Sequence edits in a minibinder against a bacterial FeoA-like protein

The binder covered a surface formed by a helix, the loop after it and neighbouring strands and turns, where methionines and a tyrosine lay among charged side chains. This surface belongs to the target, a bacterial ferrous iron transporter FeoA-like domain-containing protein.

Target sequence: MKTLRDAKVGDTVTVVKLHGEGAVKRRIMDMGITKGVALHVRKVAPLGDPMELNVRGYELSVRKADAEMIEIA

Starting minibinder, 86 residues: SMKERVKELFAFLVEVEPDKPIPGLSDAQKMLRHMKRQMNKYGVSKKEIKAAKDEVLEKLKGMDDDEDMEDAMFSTLDKLIERAKQ

Computed backbone of the complex, before any changes:
Amino acid sequence: MKTLRDAKVGDTVTVVKLHGEGAVKRRIMDMGITKGVALHVRKVAPLGDPMELNVRGYELSVRKADAEMIEIA
Amino acid sequence: SMKERVKELFAFLVEVEPDKPIPGLSDAQKMLRHMKRQMNKYGVSKKEIKAAKDEVLEKLKGMDDDEDMEDAMFSTLDKLIERAKQ
């Protein structure tokens, strides 16, 4: 399974599925990260955490643990 | 319920002034503020935003998955902004 954690700076990926449950999944959805959305990877911090994304034109940070829950293509 | 959540988020979207500092916004409200800034830039009216609300609420009638419902809201707003850019 390929996840957002596997994406590299400069990639544009598409969300296939959100894994995880409860509050974690809801937080990811509320950031606008839902099935079918394009995620542009802007930066990845030196330790791989956080990742900086552009989603729907808005810049946001995603922690490595949340990125592991976001299946991509 | 997601229907009530959509109504609340649209009420915020209609009234938010995106360039004013507003403390304590949720993640969803922050995204909607960004979208409102885009709507203002491209001349999307409050009437058009309210019409989009009605469109989203109609789509929710056929849905039972919160992820699909939230995606329907954001994608409808994305399309509204994209049409206005043309």
């Amino acid at each position: 399974m390929k996840t957002l954690r596997d994406a590299k700076v400069g990639d544009t990926v598409t969300v296939v599925k959100l894994h995880g449950e409860g509050a974690v999944k809801r937080r990811i959805m509320d950031m606008g990260i839902t099935k079918g959305v394009a995620l542009h990877v802007r930066k990845v911090a030196p330790l791989g955490d956080p990742m900086e994304l552009n989603v729907r034109g808005y810049e946001l940070s995603v922690r490595k643990a949340d990125a592991e829950m976001i299946e991509i293509a | 319920s997601m229907k009530e959540r959509v109504k609340e988020l649209f009420a915020f979207l209609v009234e938010v002034e995106p360039d004013k500092p507003i403390p304590g916004l949720s993640d969803a409200q922050k995204m909607l503020r960004h979208m409102k800034r885009q709507m203002n830039k491209y001349g999307v009216s409050k009437k058009e935003i309210k019409a989009a609300k009605d469109e989203v609420l109609e789509k929710l009638k056929g849905m039972d998955d919160d992820e699909d419902m939230e995606d329907a809201m954001f994608s409808t707003l994305d399309k509204l902004i994209e049409r206005a850019k043309q």

At the start, the binder's helix 2 lay against target D30, M31 and the stretch from R56 to Y58, while helix 4 reached across target L18, R26, M29, the loop from G32 to K35, and R56. Helix 1 added a salt bridge from binder R5 to target D30. All structures and binding changes here were computed, not measured. Each variant was made from the running best and compared with it, and edits always refer to binder positions.

1. A11D was predicted to improve binding and became the running best. Neither alanine nor aspartate at this helix 1 position kept a steady contact with the target. Elsewhere, binder M31 settled against target V55 and binder M35 against target R56, while binder D71 lost its hydrogen bond to target T34. Any benefit was presumably indirect, and the contacts did not show how it arose.

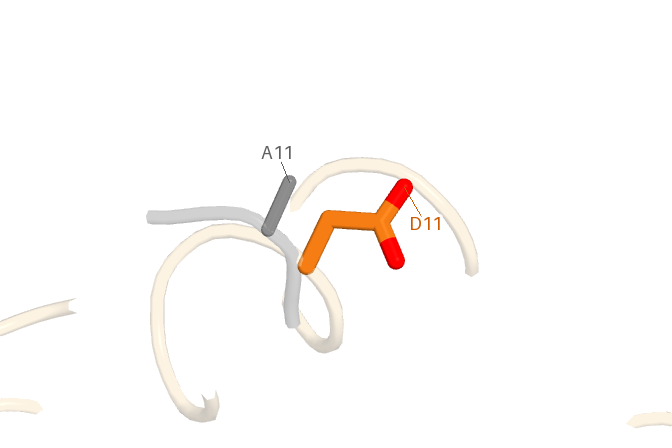
A11D, with the old side chain gray and the new one orange; target residues, otherwise blue, are too distant to be drawn. Here and below, any dashes link polar atoms that lie close in one sampled model; the discussion ignores those that don't recur across predictions.

2. D66Q/D78A gave a large predicted loss. On helix 4, D66 had formed a salt bridge with target R26, and D78 had lain against target R56 and paired with its charge. The variant could not be placed reliably on the target. Removing acids that faced arginines was a plausible cause, but the share of each edit was unknown.

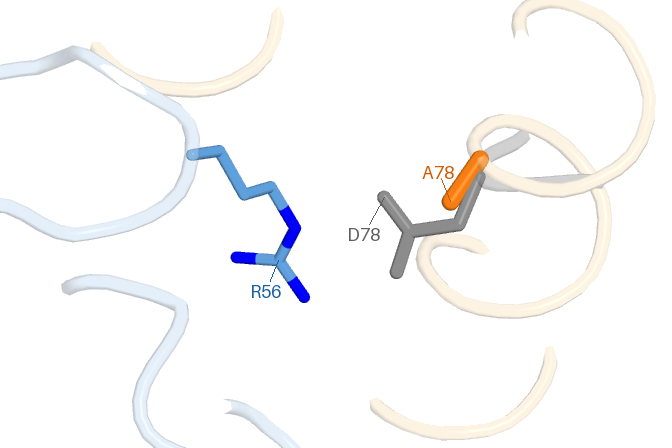
D78A beside target R56, with the variant laid onto the earlier design's pose.

3. M2I was expected to reduce affinity. The helix 1 methionine had only grazed target R26, and with isoleucine the binder's placement became uncertain. Isoleucine branches close to the backbone and is less flexible, but so light a contact did little to explain the result.

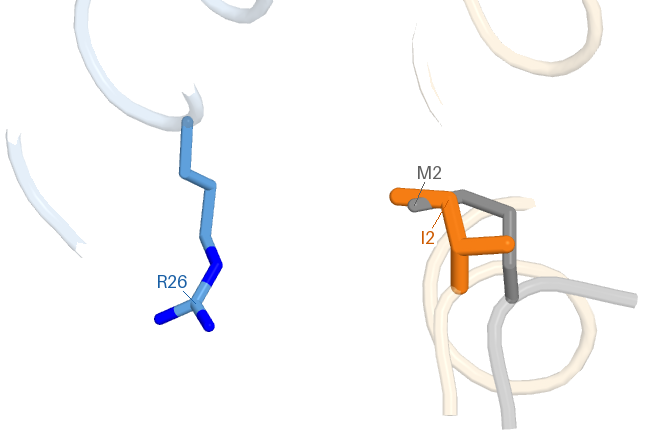
M2I near target R26.

4. With H34M, the design was predicted to bind worse. From helix 2, H34 had hydrogen bonded to the backbone of target R56 and rested against target R56, G57 and Y58. No dependable arrangement emerged for the variant. Methionine cannot supply that hydrogen bond, which suggested that a polar ring suited this turn better.

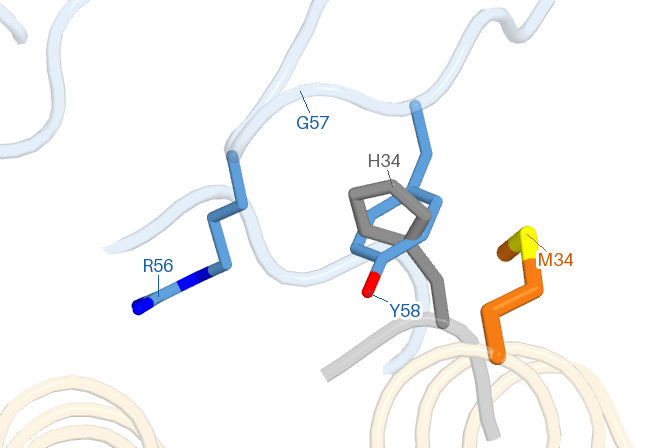
H34M with target R56, G57 and Y58.

5. K30R was predicted to impair binding. The helix 2 lysine had only brushed target Y58, whereas arginine lay firmly against it, and binder M31 gained contact with target R56. Arginine often pairs well with aromatic rings, so the contacts left this outcome unexplained.

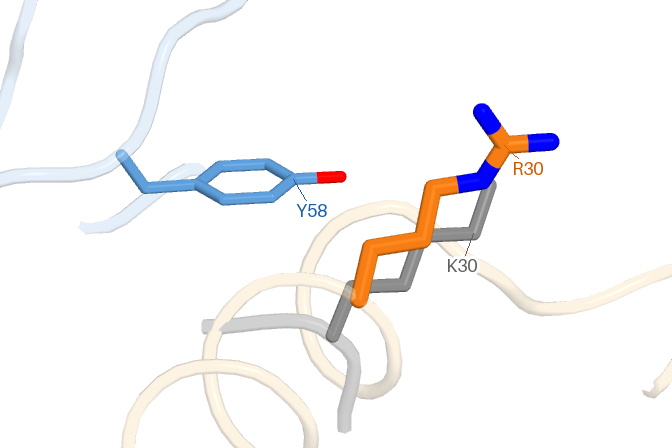
K30R beside target Y58.

6. R5Y/E70M was expected to enhance affinity greatly, and both edits joined A11D in the running best. Binder R5 had paired with target D30 but sat near the like charge of target R26; tyrosine instead lay along R26 and hydrogen bonded to D30. On helix 4, M70 kept the glutamate's contact with target M29 without placing a negative charge near target D30. Binder E67 gained contact with target L18, and binder D66 lost its salt bridge to target R26. Relief of charge repulsion was a likely reason, though neither edit could be credited alone.

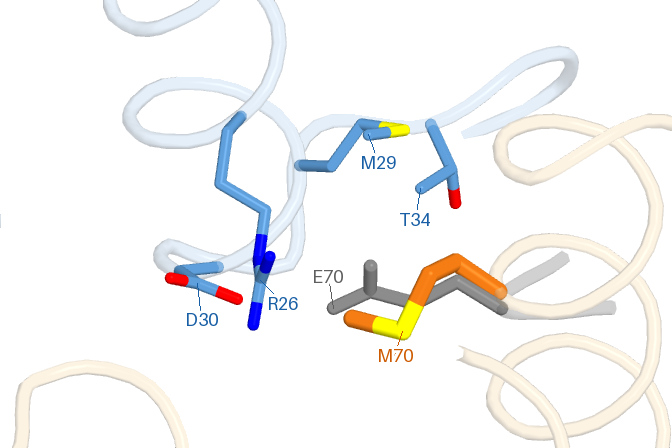
E70M among target R26, M29, D30 and T34.

7. Y5D brought a predicted loss. Aspartate formed a salt bridge with target R26 but gave up the tyrosine's packing on that arginine and its hydrogen bond to target D30. With opposite target charges side by side, a charged residue here may attract one only to repel the other.

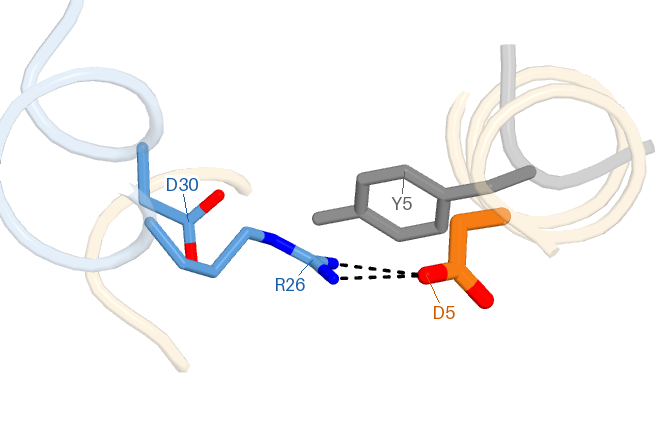
Y5D with target R26 and D30.

8. F74M was predicted to diminish binding sharply. The helix 4 phenylalanine had rested on target G32 and R56, while methionine held only R56, and binder E67 lost contact with target K25. Glycine has no side chain, so a broad, flat ring may cover its exposed backbone especially well.

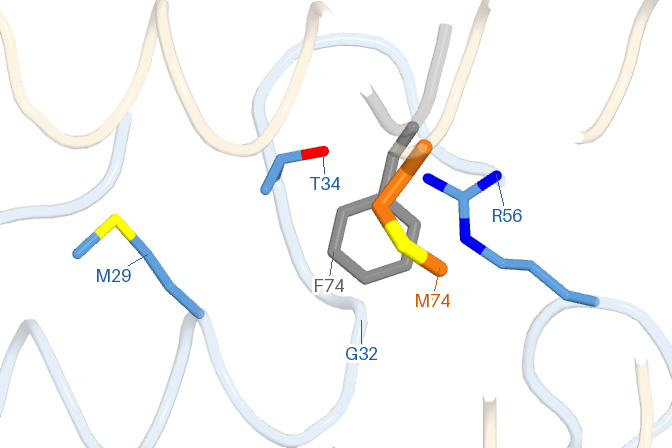
F74M among target M29, G32, T34 and R56.

9. The F74S variant was predicted to bind far worse. Serine lost target G32 and scarcely reached target R56. On helix 2, binder M31 parted from target V55 and binder H34 from target G57. A new salt bridge between binder D68 and target K35 apparently could not make up for the missing ring.

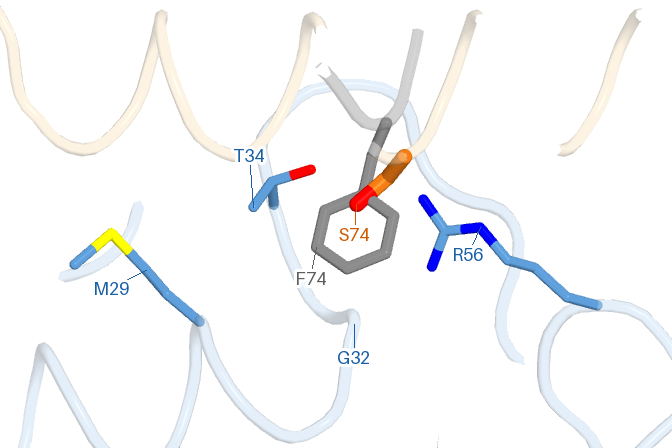
F74S with target M29, G32, T34 and R56.

10. Y5E was expected to reduce affinity greatly. Like aspartate, glutamate traded the tyrosine's contacts for a salt bridge to target R26. Helix 4 gained contacts with target M29, D30 and R56, but binder M31 left target V55, and binder H34 lost both target G57 and its hydrogen bond to the target R56 backbone. This loosening of helix 2 might explain why the longer acid fared worse than the shorter one.

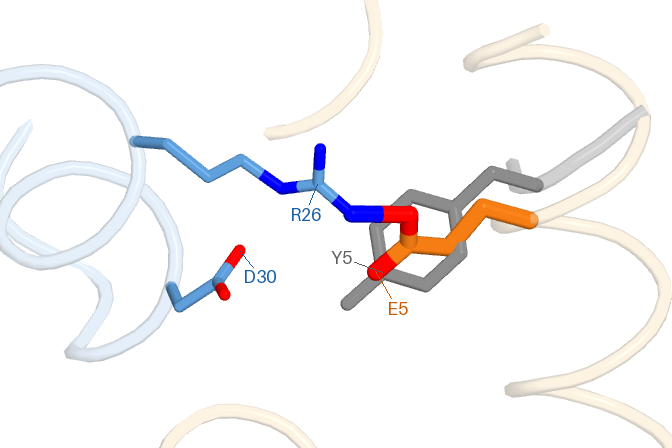
Y5E beside target R26 and D30.

11. M31I/F74N produced a large predicted loss. Isoleucine on helix 2 kept target Y58 but touched the target's own M31 in place of V55. Asparagine at binder position 74 stayed against target R56 and lost target G32. Both edits altered nonpolar packing, and their effects could not be separated.

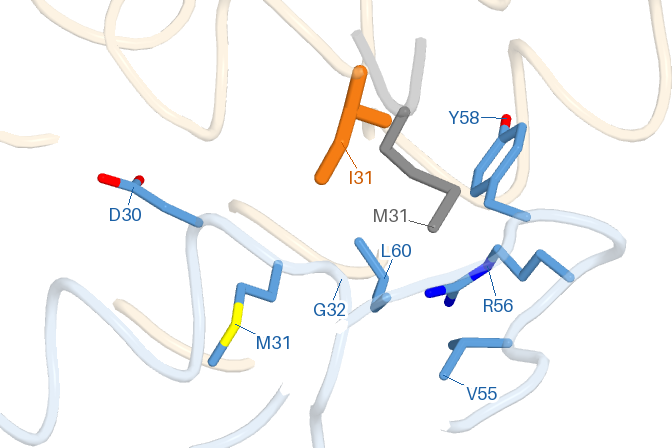
M31I among target D30, M31, G32, V55, R56, Y58 and L60.

12. F74Q was predicted to impair binding severely. Glutamine preserved contact with target G32 and R56, and added hydrogen bonds to target R56 and the backbone of target M29. However, the backbone hydrogen bond between binder A28 and target D30 disappeared. Merely reaching the glycine thus seemed insufficient; the ring's shape and nonpolar surface probably mattered more than added polar bonds.

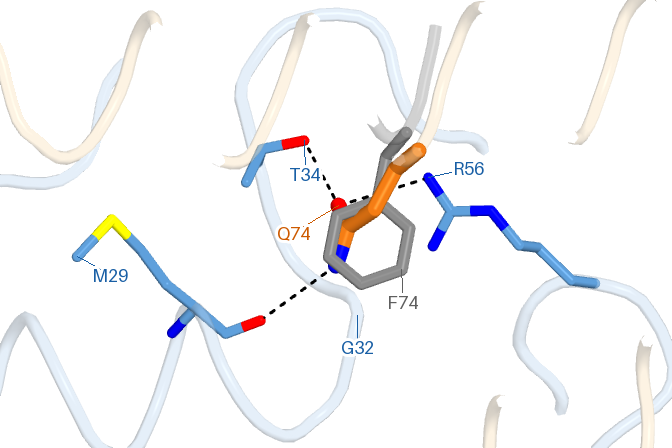
F74Q with target M29, G32, T34 and R56.

13. With A28G/D66S, the design was predicted to bind much worse. Glycine on helix 2 kept the backbone hydrogen bond to target D30 but lost the alanine's packing against that residue. Binder position 66 only skimmed target M29, before and after. The missing methyl group and glycine's flexibility were plausible causes, although a contribution from D66S could not be excluded.

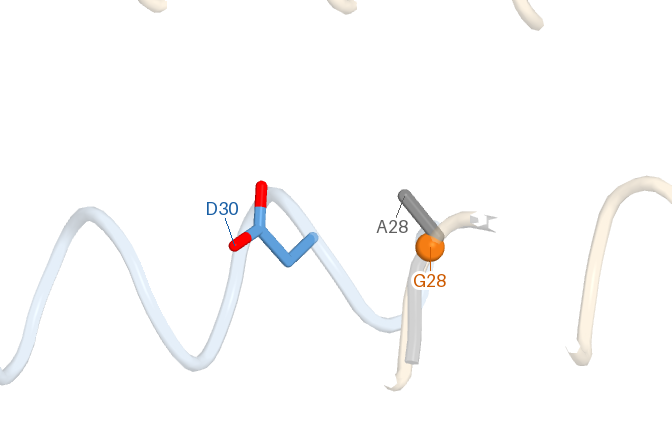
A28G beside target D30.

14. M31V led to a large predicted loss. As isoleucine had done, valine touched target M31 and Y58 but missed target V55, and binder E67 also came away from target K25. A short, branched side chain seemed unable to follow the path of methionine into this nonpolar patch.

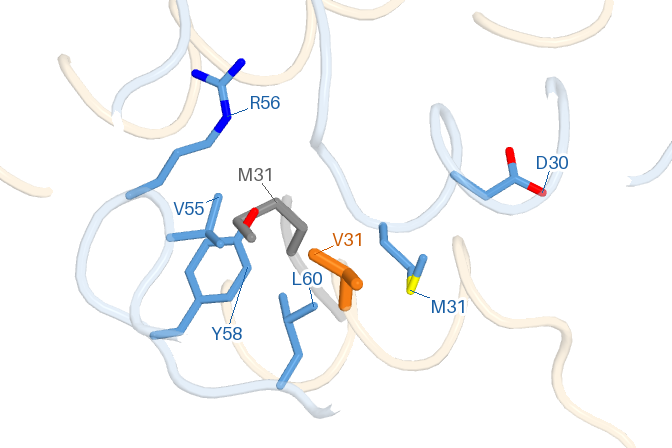
M31V among target D30, M31, V55, R56, Y58 and L60.

15. A28N was predicted to diminish binding. Asparagine retained the alanine's contacts and added hydrogen bonds to target D30 and the backbones of target D30 and G32. Binder F74 gained contact with target T34, but binder Y5 lost its hydrogen bond to target D30. The new bonds may not have repaid that loss and the cost of stripping water from an amide.

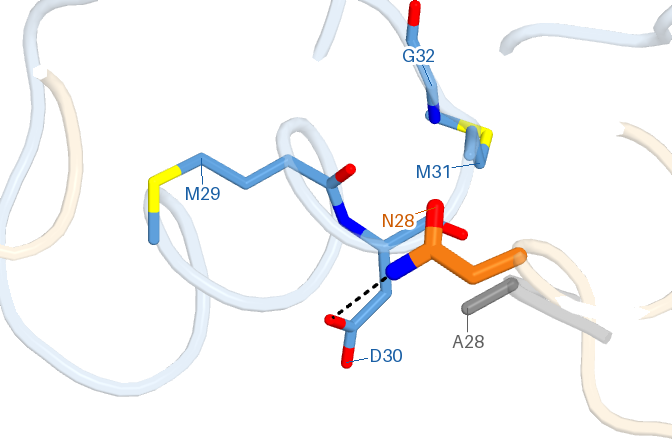
A28N with target M29, D30, M31 and G32.

16. Q38K was expected to reduce affinity. The helix 2 glutamine had hydrogen bonded to the backbone of target R56, whereas lysine made only glancing contact with target R56 and G57. Binder H34 lost its bond to the same backbone, although binder D71 gained a salt bridge with target R56. A neutral amide probably suited this turn better than a positive charge beside an arginine.

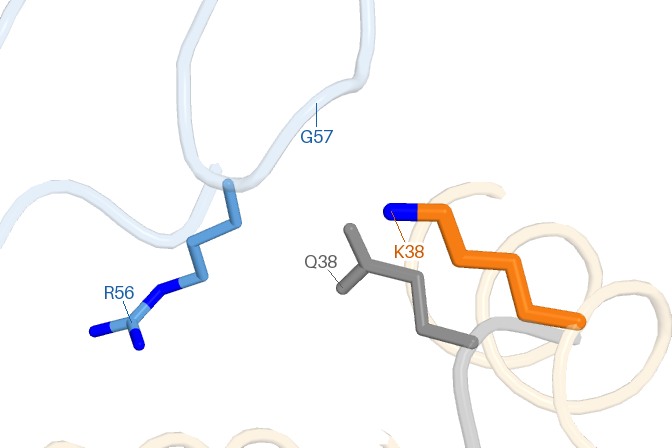
Q38K near target R56 and G57.

17. D71A gave a predicted gain and was carried into the running best. The helix 4 aspartate had hydrogen bonded to the backbone of target K35, and alanine simply nestled against that residue. Binder E67 gained a hydrogen bond to the backbone of target L18, and binder D68 a salt bridge with target K35. The small, helix-friendly side chain may have let its neighbours settle more favorably.

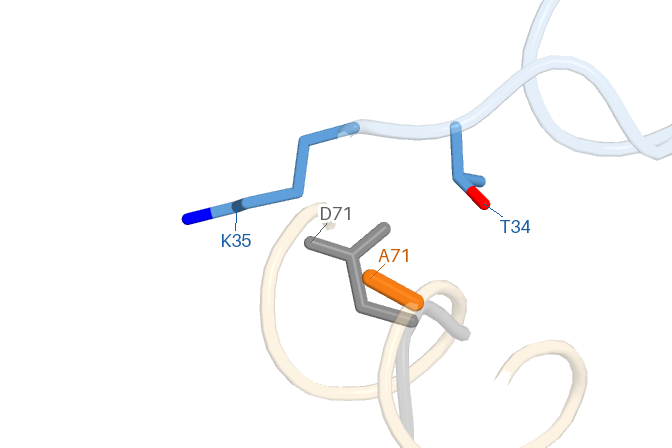
D71A beside target T34 and K35.

18. D66S/D78M was predicted to impair binding greatly. Binder position 66 still only brushed target M29, while M78 stayed against target R56 without the aspartate's salt bridge. New contacts formed elsewhere with target T34, R56 and Y58, but binder H34 no longer rested on target R56, and binder E67 lost its bond to the target L18 backbone. The missing charge pair was a likely cause, though neither edit was tested alone.

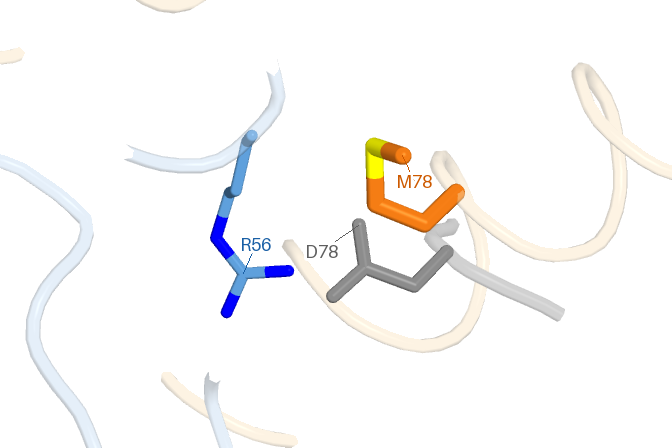
D78M beside target R56.

19. For M31Y/D78Q, the outcome was a large predicted loss. Tyrosine spread over target M31, G32, R56 and Y58 and hydrogen bonded to target R56, while a bond to the backbone of target V55 replaced the methionine's packing there. Binder Q78 touched target R56 without a salt bridge. Binder H34 lost its hold on target R56 and G57, although binder E67 gained contacts with target T34 and K35. Crowding by tyrosine, the lost charge, or both could have been responsible.

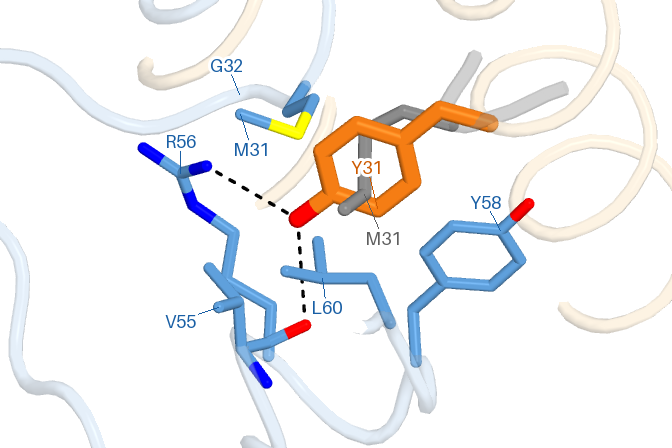
M31Y among target M31, G32, V55, R56, Y58 and L60.

The best design overall was variant 17, which carried R5Y/A11D/E70M/D71A. It was predicted to bind far better than the starting design, and its interface was modelled with confidence.

Final sequence: SMKEYVKELFDFLVEVEPDKPIPGLSDAQKMLRHMKRQMNKYGVSKKEIKAAKDEVLEKLKGMDDDEDMMAAMFSTLDKLIERAKQ

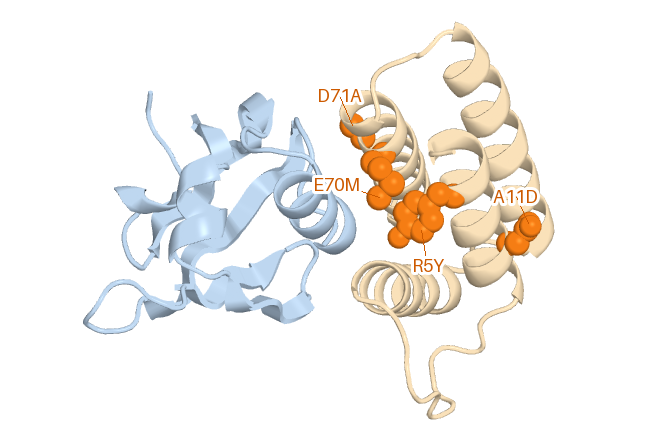
The whole final complex, with the target pale blue, the binder pale orange and the side chains that differ from the start as orange spheres.

The predictions favored an interface built around binder F74, an aromatic ring over target G32 and R56, and binder M31, a long, unbranched side chain reaching target V55 and Y58. They preferred alanine at binder position 28 against target D30, with binder H34 and Q38 hydrogen bonding to the backbone of target R56. An acid at binder position 78 appeared to suit that arginine, though it was only ever replaced alongside another edit.

Near the opposite charges of target R26 and D30, the predictions favored the uncharged pair of binder Y5 and M70, and beside target K35 they preferred a small alanine at binder position 71. Binder M2, D11 and K30 were favored for reasons the contacts left unclear. The choices to avoid in the binder were acids at position 5, nonaromatic replacements at 74, short branched side chains at 31, asparagine at 28, methionine at 34 and lysine at 38. An extra hydrogen bond or salt bridge was generally a poor trade in these predictions when it displaced well-fitted packing.